The surface this binder covers is mostly helical, with a few loops, and mixes aromatic and aliphatic side chains with charged ones. It belongs to a glycoside hydrolase family 19 protein from Pseudomonas, and the binder is a 63-residue minibinder with three helices. Every structure and binding outcome here is computed, and none comes from an experiment.

The target sequence: MLENLNYSAKGLAATWGNRFAQTDAAGNYVQVMEEGRLRRVPNAEAEKIQRKPQLIANRVYSERLGNGDASTGDGWRYRGRGLIQITGKTNYRHCSLGLFGDERLLATPQLLEEGRWAIESAGWYWHWRQVNALAEGDDFSRVTQAINGGLNGHAQRAEVFQKALRLLDKYAVTAGNEH

The starting binder: MFEITKEQLEAFLKSPEGAKFFFLMTAEELAELIRKNPKLDPEEVAKDFKEVIDEYYELIKKQ

The two are predicted to dock like this:
């Protein structure tokens, strides 16, 4: 999964108002009524770079998440990838060290677009977030039981979660591994 | 010792954070299967799993 940064000027102003929306002398957003909704008015920079994903990425991610400034190209290079949209040079480095023990994702960020690494980076993120929370080895079983009991008032959501569990069982059987 | 009730777990799983937790946990299980089993096609696994994730988020957009 790869981040889509193809924003219109209005979309830029809506998403990052502090960078792309006009403000009045008091610092309030200039807004217009459009089809019954107040909408921010884009500024001149938004109009200039709209629909140019690389320029947008390098501007909005400039000097954030471990990126250099816009001239480095880091914002575009390290845009969101994978199932969980890993974004930014620092996160790419941490993920690369976790998956490979080296910094190869900084050289080849496109690896996170591949199906294997899209899945494994999500798994890595789960462990990285949970590594400090761990005495209990049975979270999967408790989660499975809750889903199989239905989610009170949310049977359709429970059914989709059950599809994920059946997918896991499908590939466990195909692999013929754990007995 | 930290424990949660069945009701707290169900409420968590209904939340956006709980759904993300469930999908990340499932992704780690699938990643382990891929690491252990060279005959699994990671692109096929990723495609199937993405379809389920997309179905969930389309469902909650309509609610």

Each variant alters the incumbent, the best binder so far.

What do Ala11Tyr + Lys14Ser do in the binder's first helix? The variant is predicted to bind better and becomes the incumbent. Ala11 had no steady partner, whereas the tyrosine lies against target Phe140 and Val143. Position 14 trades contacts with target Leu151, Asn152, His154 and Arg157 for a backbone hydrogen bond to Ala146. Covering hydrophobic surface with a ring may help, but the substitutions share the credit.

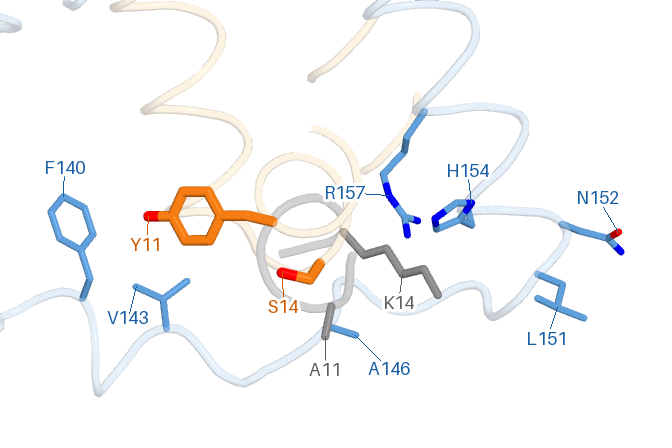
Lys14Ser and Ala11Tyr, with old side chains gray, new ones orange and target residues, including Phe140, Val143 and Ala146, blue. The close-ups each come from a single predicted structure, whose polar contacts are dashed; only those that persist from model to model count as bonds in the text.

What follows from Tyr11Ala + Asp48Glu? This pair is computed to be unfavorable. The ring's contacts with target Phe140 and Val143 vanish, and the binder shifts. In the third helix, Glu48 preserves the aspartate's salt bridge to target Lys170 and hydrogen bond to Tyr171, making the missing tyrosine the likelier cause.

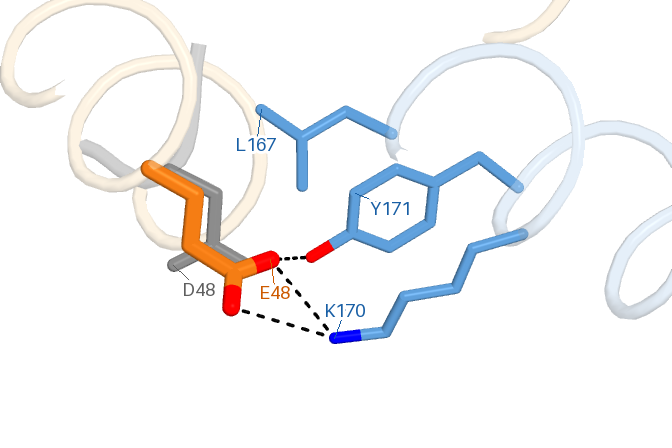
Asp48Glu beside target Leu167, Lys170 and Tyr171.

How do Met25Arg + Phe49Leu fare, in the second and third helices? Predicted binding is better, and both are carried forward. Arg25 rests against target Trp126 as methionine did, and Leu49 meets the same target Leu83 and Leu167 as phenylalanine. Arginine can stack favorably on an aromatic ring, but these unchanged partners do not explain the gain.

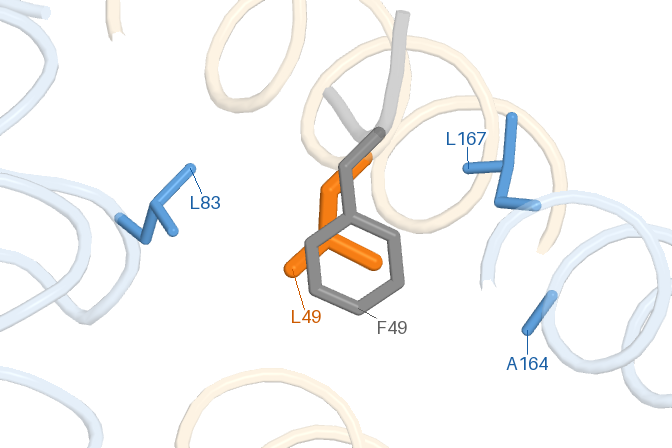
Phe49Leu with target Leu83, Ala164 and Leu167.

What about Phe23Lys + Glu28Thr, both in the second helix? The variant is predicted to bind far worse, and no reliable placement on the target emerges. Phe23 lay against target Phe161, while Glu28 touched target Gly123 and Trp126 and hydrogen-bonded to His127. A charge may suit the aromatic patch poorly, or threonine may be too short to reach the histidine.

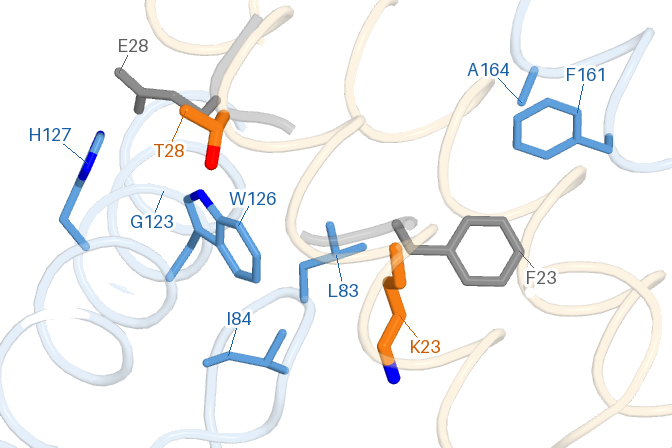
Glu28Thr and Phe23Lys among target residues including Trp126, His127 and Phe161.

Do Glu3Ala + Glu29Lys make a difference? Predicted binding is essentially unchanged, so the incumbent stays. Glu3, in the opening loop, only grazed target Phe140 and Arg142, and alanine has no lasting contact. In the second helix, Lys29 leans on target Leu168 as glutamate did, suggesting that this contact uses the side chain's carbon stem more than its charge.

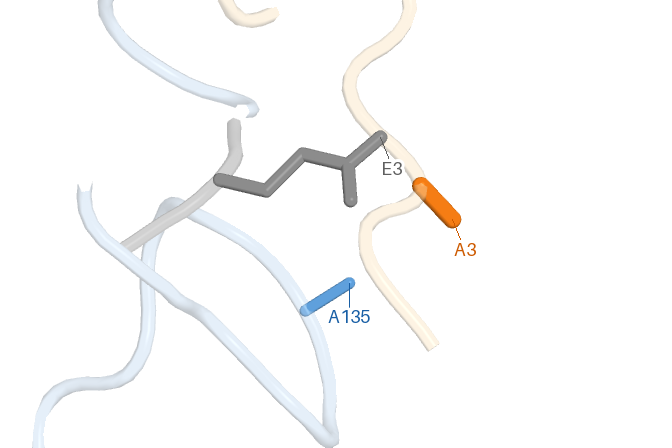
Glu3Ala near target Ala135, with the old binder laid onto the new pose.

And Met1Lys + Ile4Tyr, in the opening loop? The pair is computed to be about neutral and is not kept. Binder Met1 brushed target Asp169, and lysine finds no stable partner. Position 4 exchanges a glancing contact with target Phe140 and Val143 for an equally faint one with Leu165. Neither position seems to bear much load.

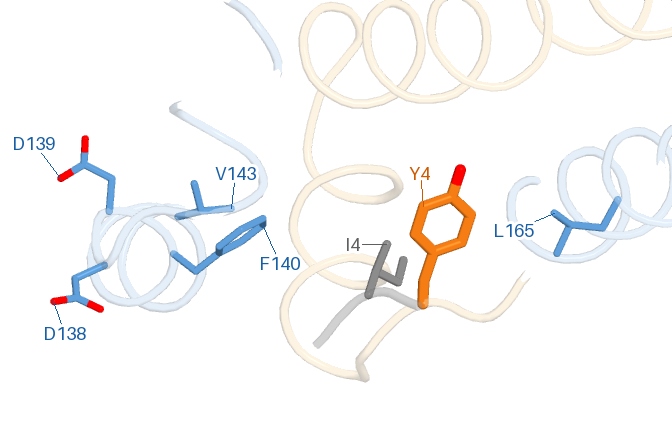
Ile4Tyr with nearby target residues, including Phe140, Val143 and Leu165.

What happens with Glu43Ala, early in the third helix? It is predicted to bind worse. The glutamate hydrogen-bonded to the backbone of target Gly115, which alanine merely skims, and binder Leu49 also loses target Leu83. A methyl group cannot accept a hydrogen bond, so this lone substitution suggests that the bond helps seat the helix.

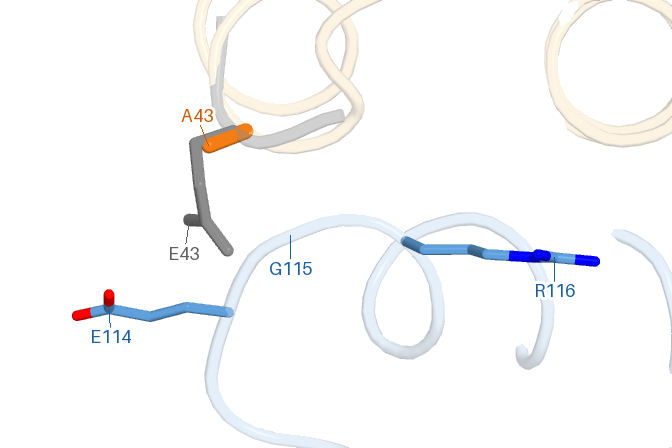
Glu43Ala beside target Glu114, Gly115 and Arg116.

How does the interface respond to Leu13Phe + Phe22Ile? The combination is computed to be strongly unfavorable, leaving no trustworthy bound structure. Leu13, in the first helix, nestled among target His154, Arg157, Ala158 and Phe161. Phe22, in the second, met target Phe161, Ala164 and Leu165. Both replacements are hydrophobic, so shape is the probable trouble, though either could be responsible.

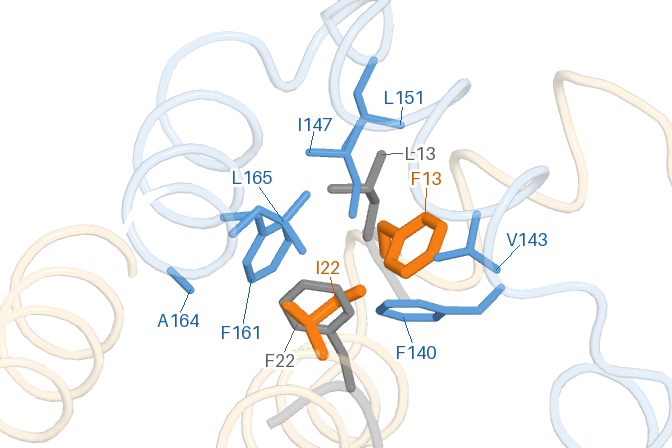
Leu13Phe and Phe22Ile with target residues including Phe161, Ala164 and Leu165.

Where do Leu9Met + Leu30Tyr lead? This variant is predicted to bind better and takes over as incumbent. In the first helix, position 9 moves from target Ile147 to Phe161. In the second, Leu30 touched target Leu168 and Tyr171, whereas Tyr30 lies against Leu167 and Leu168 and hydrogen-bonds to the backbone of Ala164 and Leu168. Tyrosine's mix of nonpolar ring and polar tip plausibly suits this spot, although the methionine may contribute too.

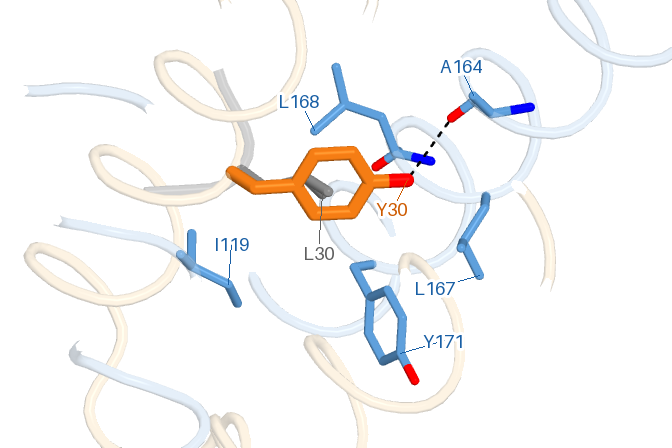
Leu30Tyr among target Ile119, Ala164, Leu167, Leu168 and Tyr171.

What comes of Phe12Asp + Gln63Arg? Predicted binding is far worse. In the first helix, Phe12 lay on target Phe161, while aspartate forms a salt bridge with target Arg129 in a shifted complex. The terminal Gln63 hydrogen-bonded to target Gly153, Gln156 and Arg157, and arginine retains none of this. The new ion pair apparently cannot repay those losses.

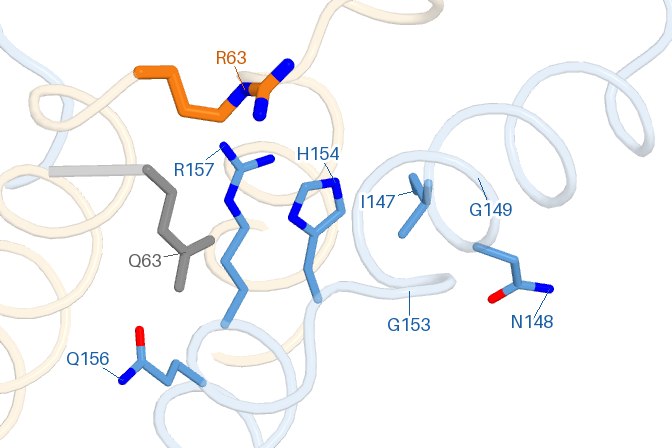
Gln63Arg with target residues including Gly153, Gln156 and Arg157.

What is the effect of Ala46Tyr + Leu59Tyr in the third helix? The variant is predicted to bind worse. Tyr46 keeps alanine's contacts with target Gly115 and Ile119, adds Ala118 and hydrogen-bonds to the backbone of target Met1. Tyr59 keeps target Gln156 but loses Arg157. The binder shifts, and its Phe12 and Ala19 leave target Phe161, so the added bulk may cost more elsewhere than it gains locally.

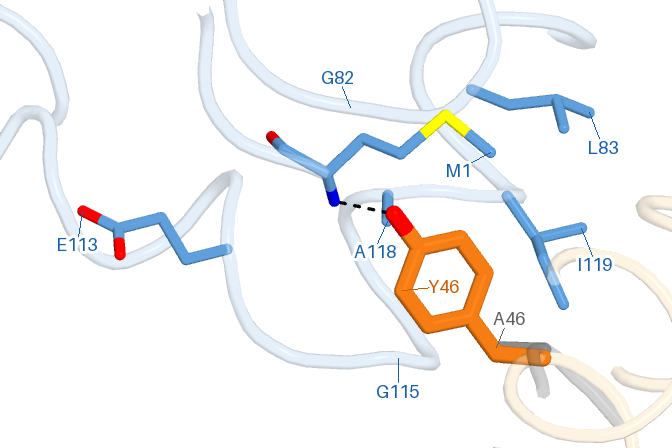
Ala46Tyr with target residues including Met1, Gly115, Ala118 and Ile119.

How do Lys20Tyr + Asp48Glu compare with the incumbent? They are predicted to bind about equally well and are set aside. In the second helix, Lys20 only just reached target Tyr125, whereas tyrosine sits against it and Ile84. Glu48 holds the hydrogen bond to target Tyr171 and gains a salt bridge to Lys170. The added contacts bring no evident benefit, and either acid seems acceptable at 48.

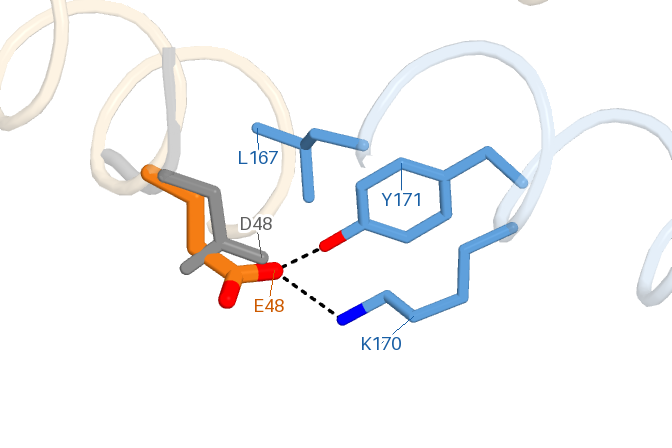
Asp48Glu alongside target Leu167, Lys170 and Tyr171.

What do Tyr30Asp + Arg35Asp do in the second helix? They are computed to be highly unfavorable, and the binder finds no dependable position. Tyr30 supplied nonpolar contact and hydrogen bonds to the target backbone, and Arg35 formed a salt bridge with target Glu120. Aspartates would presumably put charge against the target's leucines and repel that glutamate.

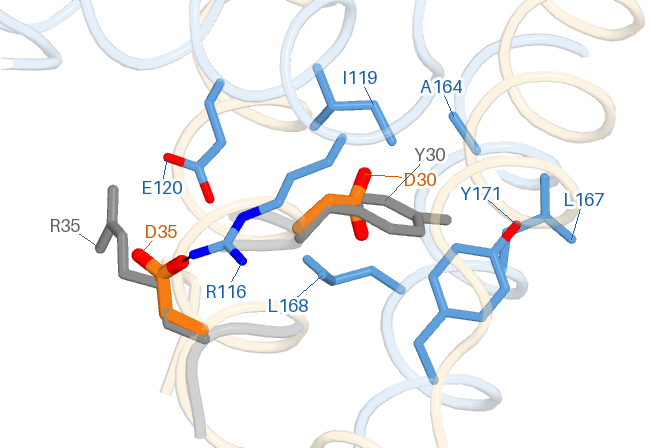
Tyr30Asp and Arg35Asp with target residues including Glu120, Ala164, Leu167 and Leu168.

And what of Phe12Met + Pro42Gly? The variant is predicted to bind much worse. Met12 still touches target Phe161, though without a ring. Pro42, at the start of the third helix, rested on target Arg116, which glycine only grazes. Flexibility there could loosen the helix, but both variants lacking Phe12 fare badly, so the ring may matter too.

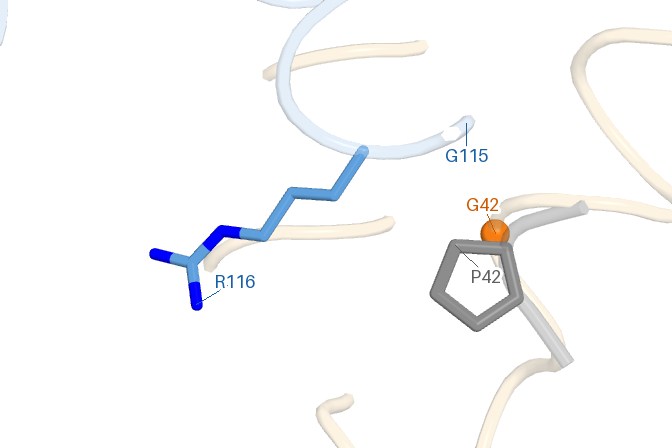
Pro42Gly beside target Gly115 and Arg116.

What does Leu24Ala do in the second helix? It is predicted to bind far better and becomes the incumbent. Leucine touched target Ile84, Ala122, Tyr125 and Trp126, and alanine retains only Trp126. Meanwhile binder Phe12 gains target Trp126, Lys20 settles against Tyr125, and Ala46 reaches target Met1. The leucine may have been a wedge, keeping its neighbors from closing onto the surface.

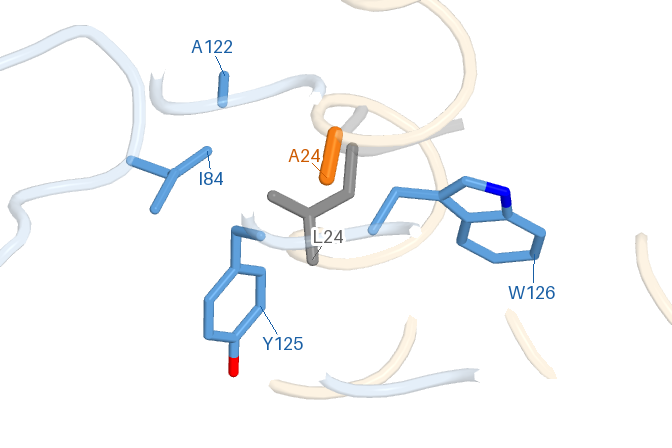
Leu24Ala with target Ile84, Ala122, Tyr125 and Trp126.

That variant is the best overall, predicted with a confident interface to bind far better than the starting design. It carries Leu9Met + Ala11Tyr + Lys14Ser + Leu24Ala + Met25Arg + Leu30Tyr + Phe49Leu.

Its sequence: MFEITKEQMEYFLSSPEGAKFFFARTAEEYAELIRKNPKLDPEEVAKDLKEVIDEYYELIKKQ

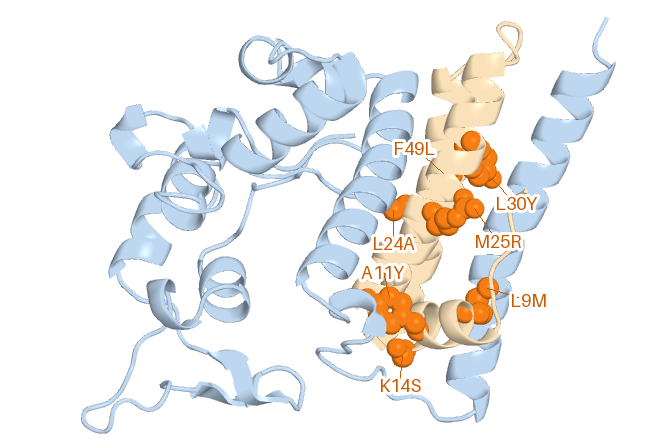
The final complex, with the target pale blue, the binder pale orange and side chains that differ from the start as orange spheres.

What does this target want from a binder? The predictions favor a fitted hydrophobic cluster around target Phe161, supplied by binder Met9, Phe12, Leu13, Phe22 and Phe23, and a small residue at binder position 24, facing target Trp126. They also favor tyrosines at 11 and 30, the latter bonding to the target backbone. Among polar binder residues, they support Glu43 at target Gly115, and probably Arg35 at target Glu120 and Gln63 near target Gln156 and Arg157. The evidence is clearest for positions 24 and 43, which were changed alone.

The paired variants caution against charging or reshaping the cluster, placing acids at binder positions 30 and 35, replacing Pro42 with glycine, or putting large rings at 46 and 59. Throughout, the predictions appear to favor side chains that fit over those that simply touch more of the target.